# A nanobody against a DUF1653 domain-containing protein

A tyrosine on one strand of the target, a DUF1653 domain-containing protein, gave this site its character. It offered a ring to pack against and a hydroxyl to hydrogen-bond with, among hydrophobic and charged strand residues bordered by acidic loops. A series of nanobody variants was ranked against this surface. All structures and effects on binding described here were computed, and none was observed in an experiment.

Target sequence: MPSTDEHTTGEDDDGVRVWLVERTYSDDELNLIILVYATEDGSRYHRRERALTSFTGPARETKAGLCVSPDAVGTVDDPATRDRYATEARRMAARHDPDDDV

Starting nanobody: QLQLVESGGGLVQAGGSMRLSCAASRNIEQFLRGWHRQAPGKQRELVAKIFDHRTYEADSVKGRFTISRDNTKNTVYLQMNSLKVEDTAVYYCAAKDIVNNKIYWGQGTQVTVSS

Predicted starting complex, target first:
Amino acid sequence: MPSTDEHTTGEDDDGVRVWLVERTYSDDELNLIILVYATEDGSRYHRRERALTSFTGPARETKAGLCVSPDAVGTVDDPATRDRYATEARRMAARHDPDDDV
Amino acid sequence: QLQLVESGGGLVQAGGSMRLSCAASRNIEQFLRGWHRQAPGKQRELVAKIFDHRTYEADSVKGRFTISRDNTKNTVYLQMNSLKVEDTAVYYCAAKDIVNNKIYWGQGTQVTVSS
């Protein structure tokens, strides 16, 4: 069944399941953390950004998986990147529930 | 293939307002979206960028310019208020696909602020 109530649950029973495949820091984006999530076949991605200056809450709370609107995904064009993302997404899916903190 | 088309530029008096639009030929919600400008004889500079629900405006325009977007229309906006002569430039829409390491530029729209 779809997840509950904090992200896309009420509107995305047909949402896209994505898993964390990449986490990097970027100086060009004002100390933001770039999180890339991808589908298990590595063909589609969802990108999020988080500020490094968020220290008061779950600053390290990053979910292993998300369920996002089809409109919130892009296409992974490069075959090598697609394969790398698929490998990581499958590894995350095999080891975690989506709501696990990683 | 992605096409970006800017509109809304033109001549405006100092102190006035103008809204630029950038229409994309397809969904760019997952791209880093922004506005840059290039004044005569100067290098292109970042004006504003938008990430999910977060925005950044350069110090030179902070408080006067606001970036926004409408993902259902594949459009990014730049609201420019309290315009100054030094805001005169060609304004470019940009969309960067960080995952695929590709950046797409519009053809630019001229903004001219007269005193």

Numbering ran sequentially along each chain, without an antibody scheme. The tyrosine was target Y45, contacted at the start by binder Q30 in CDR1 and binder D97 and V99 in CDR3, while CDR2 lay against target L30, L32, E49 and A51. Each trial was made from, and compared with, the best design so far, called the working design.

## CDR3 around target Y45

In trial 1, the swap D97H was predicted to destabilize the complex severely. Binder D97 had hydrogen-bonded to target Y45, and with histidine the nanobody could not be placed reliably. The aspartate had also sat near the like charge of target D77, but any relief from that repulsion apparently mattered less than having a small acceptor for the tyrosine hydroxyl.

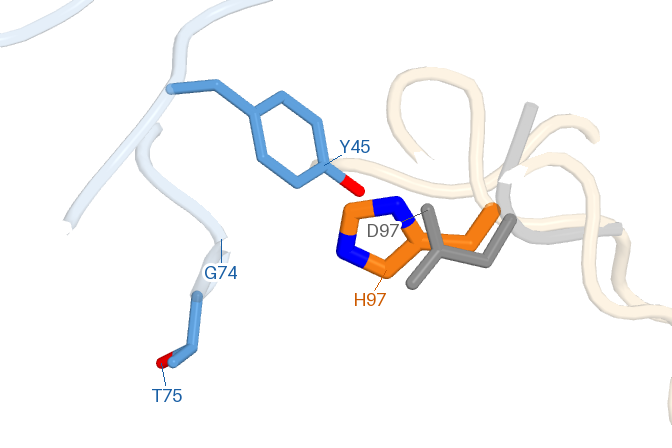
D97H beside target Y45, G74 and T75, laid onto the earlier pose, with the old side chain gray, the new one orange and target residues blue. Throughout, dashed lines are the polar contacts of just the one model drawn; only those that persist from model to model count as bonds in the text.

Trial 2, N100D, scored far below the working design. Binder N100 had hydrogen-bonded to the backbone of target T75 and D77 and rested against D77; the variant had no dependable pose. Aspartate keeps the shape of asparagine but lacks its donor group, and here it probably also pressed a negative charge against an acidic loop.

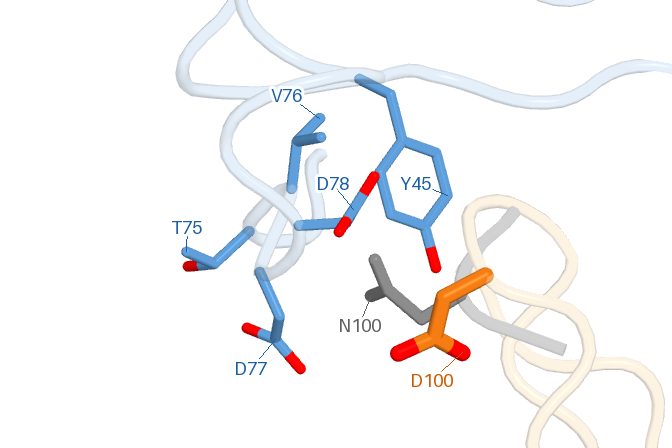
N100D on the earlier pose, with target Y45, T75, D77 and D78.

With V99L in trial 3, predicted affinity was much lower. Binder V99 had nestled among target V36, Y45 and Y85, whereas leucine gave no trustworthy arrangement of the complex. Both side chains are hydrophobic, so the likely difficulty was fitting the longer one into a space suited to valine. The starting sequence remained the working design.

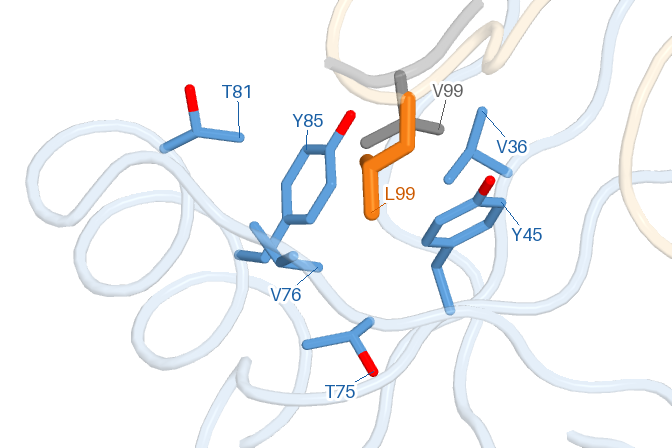
V99L on the earlier pose, among target V36, Y45 and Y85.

## CDR2 along target E49 and L30

Trial 4 combined H53Y and T55Y, and predicted binding was improved. Neither original residue had kept steady contact with the target. Binder Y53 now made a backbone hydrogen bond to target E49, while binder Y55 only grazed target L30. Between them, binder R54 gained a backbone hydrogen bond to target E49 and a hydrogen bond to the backbone of target L30, although binder R33 came near the like charge of target R47.

The gain may have come from a better seating of the whole loop, and it could not be assigned to either tyrosine alone. Both were carried forward.

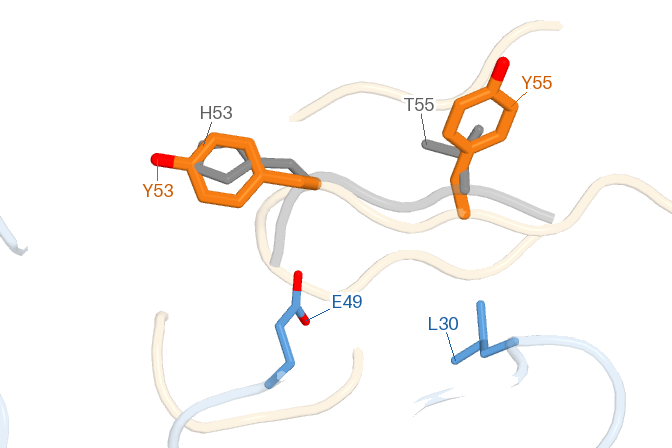
H53Y and T55Y near target L30 and E49, with the old binder laid onto the new pose.

In trial 5, R54T was predicted to stabilize the complex. Threonine gave up the arginine's bond to the backbone of target L30, but kept the packing on target L32 and the backbone bond to target E49, and added a side-chain hydrogen bond to that glutamate. A short, β-branched residue with a hydroxyl seemed to suit this strand better than a long, flexible cation. T54 joined the working design.

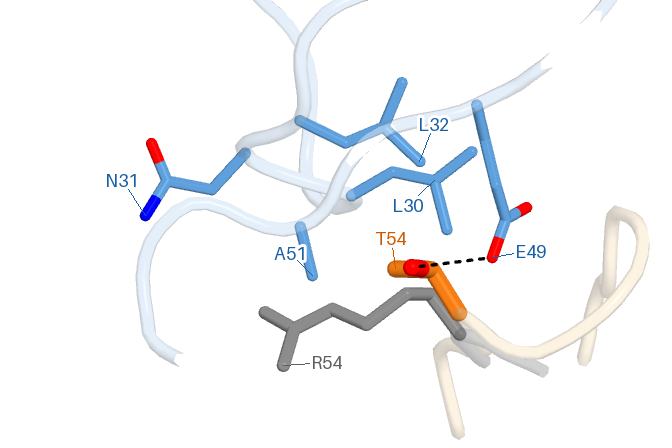
R54T with target L30, L32, E49 and A51.

Y56F, in trial 6, left predicted binding essentially unchanged. Both rings lay against target E29, which suggested that the tyrosine hydroxyl contributed little. The working design kept Y56.

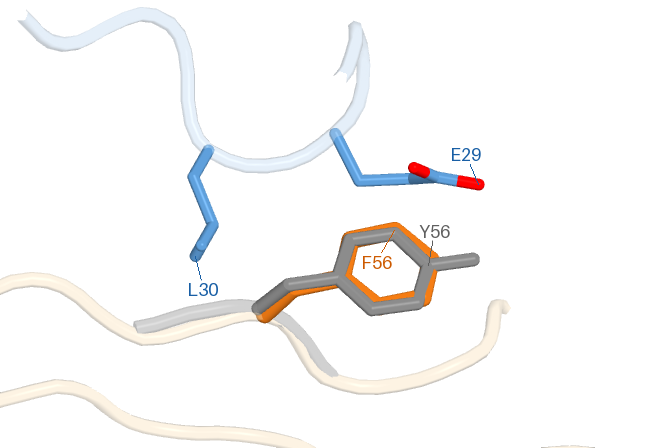
Y56F beside target E29 and L30.

## The hydrophobic contacts of CDR2 and CDR3

Trial 7 paired Y56T with V99L and ranked far lower. Binder Y56 had leaned on target E29, and binder V99 on target V36, Y45 and Y85; the double variant found no convincing pose. Since V99L alone had done the same in trial 3, the effect of the threonine could not be read from this result.

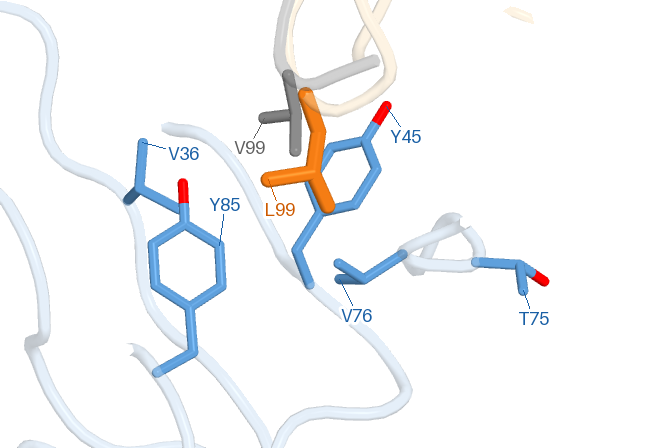
V99L from this pair, laid onto the earlier pose near target V36, Y45 and Y85.

In trial 8, F51Q greatly reduced predicted binding. In the working design, binder F51 had covered target L30, L32, I34 and R47. Glutamine instead hydrogen-bonded to target R47 and lay against target E49, and binder E29 and Q30 lost their backbone hydrogen bonds to R47. The new polar contact was apparently a poor exchange for burying a hydrophobic patch, and the ring may also have helped hold CDR1 in position.

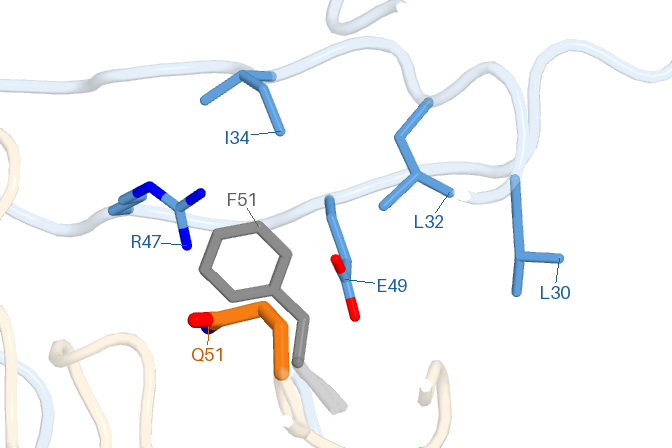
F51Q among target L30, L32, I34, R47 and E49.

## CDR1 and CDR2 around target R47

Trial 9, Q30K with Y53H, scored far below the working design. Binder Q30 had fitted against target Y45, H46, R47, A72 and V73, hydrogen-bonding to the backbone of R47 and A72. Binder Y53 had packed against target E49 and bonded to it through the backbone. No reliable pose remained. Lysine cannot both donate and accept hydrogen bonds as an amide does, which offered one explanation, but the two swaps were not separated.

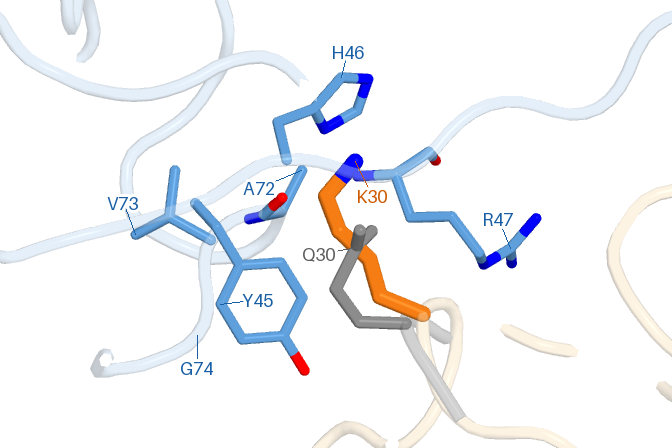
Q30K on the earlier pose, with target Y45, H46, R47, A72 and V73.

Predicted affinity was much lower with D52L in trial 10. Binder D52 had formed a salt bridge with target R47 while lying near the like charge of target E49. Leucine kept the backbone bond to E49, lost the salt bridge and packed against target R48. Binder F51 and E29 also lost their contacts with target R47, although binder N100 gained a hydrogen bond to target D77. A bulkier, nonpolar side chain may have disturbed the arrangement around the arginine.

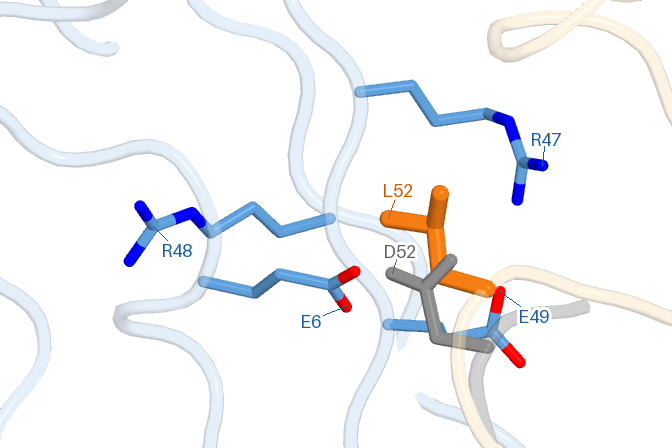
D52L with target R47, R48 and E49.

## The flanks of target Y45

Trial 11 brought together Q30N and D97H, and was predicted to destabilize the complex greatly. Both original binder residues had touched target Y45, Q30 by packing and D97 by a hydrogen bond, and the variant could not be positioned with confidence. Asparagine might have been too short to reach the backbone of target R47 and A72, but D97H alone had been enough for such a loss in trial 1.

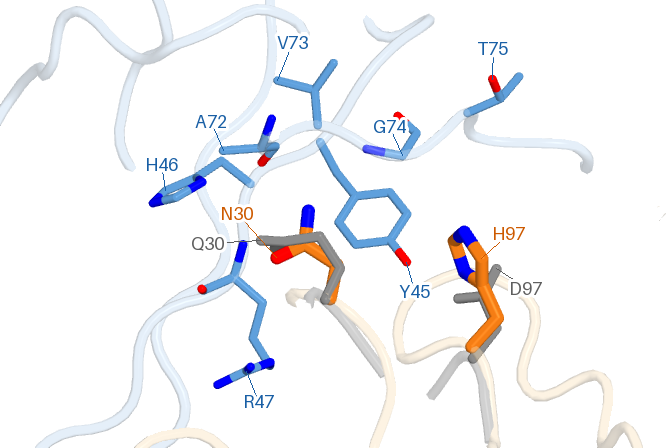
Q30N and D97H on the earlier pose, with target Y45, R47, A72 and T75.

Trial 12 applied V99L alone to the current working design, and it ranked far lower. The valine's fit against target V36, Y45 and Y85 again gave way to an uncertain pose. The swaps adopted in CDR2 had evidently not made leucine tolerable in CDR3.

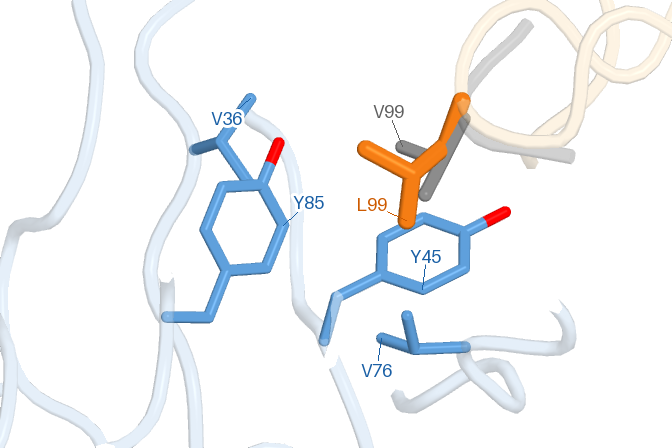
V99L with target V36, Y45, V76 and Y85.

## CDR2 beside target E29 and R47

In trial 13, Y56N reduced predicted binding. The ring's packing against target E29 was replaced by a hydrogen bond to that residue's backbone, and binder T54 gained packing against target E49. Since phenylalanine had served as well as tyrosine, the broad aromatic surface seemed to be the useful feature at this position.

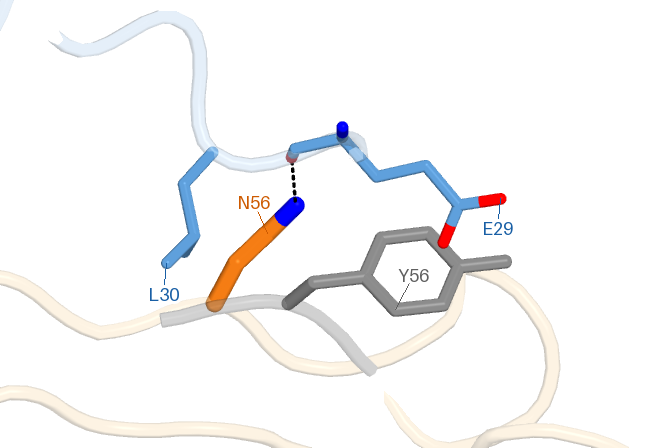
Y56N beside target E29 and L30.

D52N, in trial 14, scored about level with the working design. Asparagine kept the backbone bond to target E49 and gave up both the salt bridge with target R47 and the repulsion from E49, changes that may have cancelled. Binder E29 also lost its backbone bond to target R47. Leucine had incurred these same losses, so its poor showing more likely reflected its bulk or lack of polarity. D52 was retained.

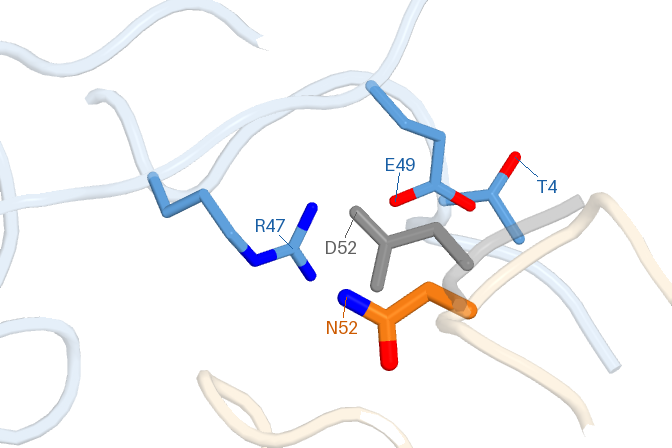
D52N with target T4, R47 and E49.

## CDR3 between target Y85 and D77

Trial 15, V99Y, gave a much lower predicted affinity. Where valine had sat against target V36, Y45 and Y85, tyrosine yielded no credible pose. Together with the leucine variants, this pointed to a recess with little room for a larger side chain, whether aliphatic or aromatic.

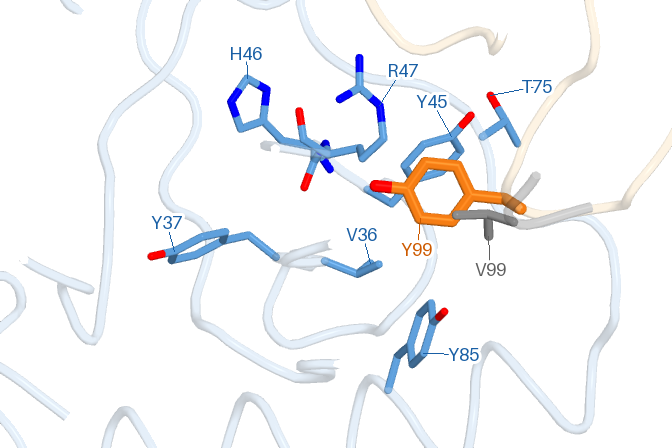
V99Y on the earlier pose, among target V36, Y45, R47 and Y85.

In trial 16, D97K ranked far lower. Binder D97 had been hydrogen-bonded to target Y45, and the lysine variant had no well-defined placement. A positive charge might have been expected to suit the nearby target D77, but lysine is long and cannot accept a hydrogen bond. As with histidine, the result suggested a need for the compact carboxylate.

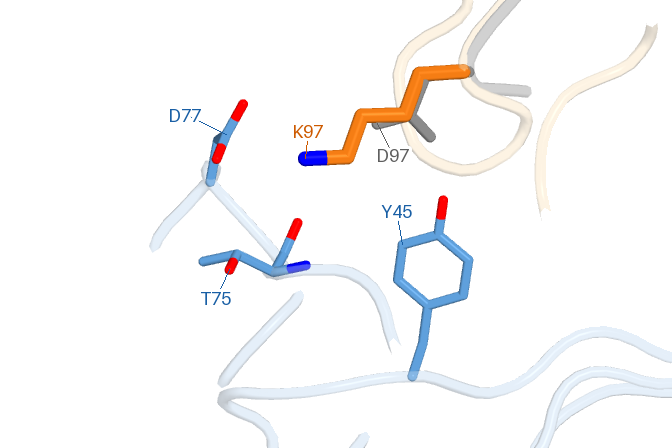
D97K on the earlier pose, with target Y45, T75 and D77.

Predicted binding was sharply reduced by N100I in trial 17. Isoleucine could not reproduce the asparagine's hydrogen bonds to the backbone of target T75 and D77, and made no lasting contact. The nanobody shifted: binder Q30 lost its hydrogen bonds to target R47 and A72, while binder L32 met target L30 and binder L46 met target E29. N100 therefore appeared to help fix the orientation of the whole domain.

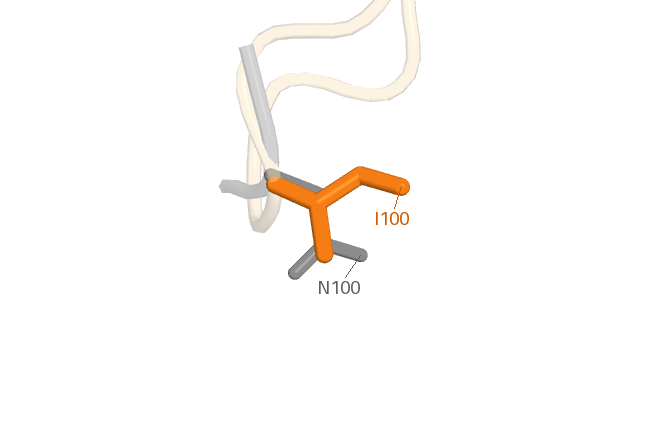
N100I with the old binder laid onto the new pose and no target residue near enough to be drawn.

## CDR2 between target L32 and E49

In trial 18, T54K scored below the working design. Lysine still packed against target L32 but lost the threonine's backbone and side-chain hydrogen bonds to target E49, and formed no salt bridge in their place. Like arginine before it, a long cation seemed less useful here than a short, well-placed hydroxyl.

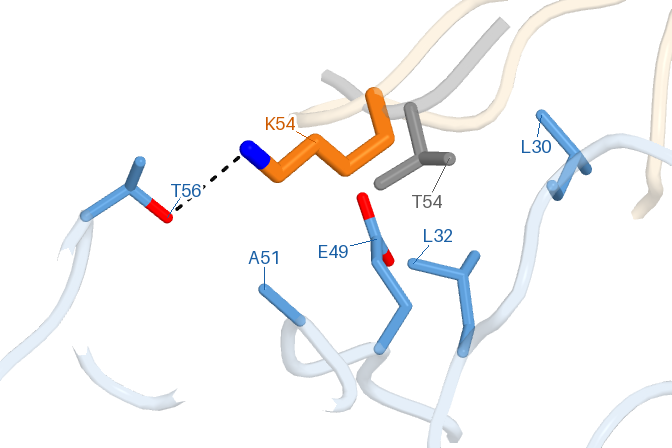
T54K with target L30, L32, E49 and A51.

## The whole interface

The best design was the one from trial 5, carrying H53Y, R54T and T55Y. It ranked far higher than the start, and its interface was predicted with moderate confidence.

Final nanobody: QLQLVESGGGLVQAGGSMRLSCAASRNIEQFLRGWHRQAPGKQRELVAKIFDYTYYEADSVKGRFTISRDNTKNTVYLQMNSLKVEDTAVYYCAAKDIVNNKIYWGQGTQVTVSS

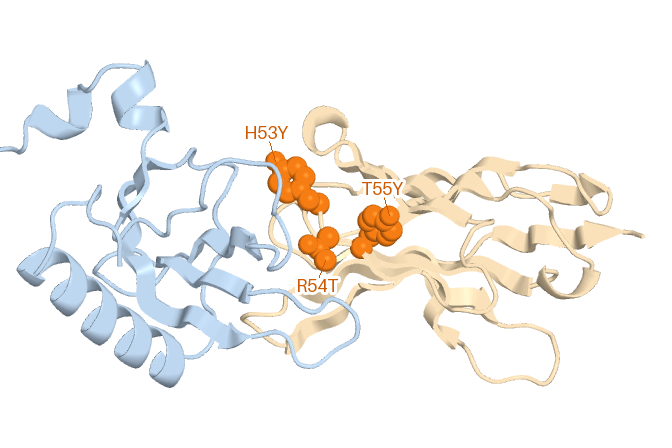
The whole final complex, with the target pale blue, the binder pale orange and side chains that differ from the start as orange spheres.

Around target Y45, the predictions favored compact, closely matched side chains in CDR3: aspartate at binder position 97 to bond with the hydroxyl, valine at 99 to fit against target V36, Y45 and Y85, and asparagine at 100 to grip the backbone of target T75 and D77. Binder Q30 made extensive contacts alongside them, though it was never varied alone. Binder K49 and K102, both untested, formed salt bridges with the target's acidic loops.

In CDR2, they favored phenylalanine at 51 over the target's hydrophobic patch, aspartate or asparagine at 52, threonine at 54 to bond with target E49, and an aromatic ring at 56. The tyrosines at 53 and 55 were supported only as a pair.

The choices to avoid, by these predictions, were larger residues at binder position 99, histidine or lysine at 97, aspartate or isoleucine at 100, leucine at 52, long cations at 54, and amides in place of the rings at 51 and 56. Although the site was rich in acidic residues, the predictions favored close fit and well-placed hydrogen bonds over added positive charge.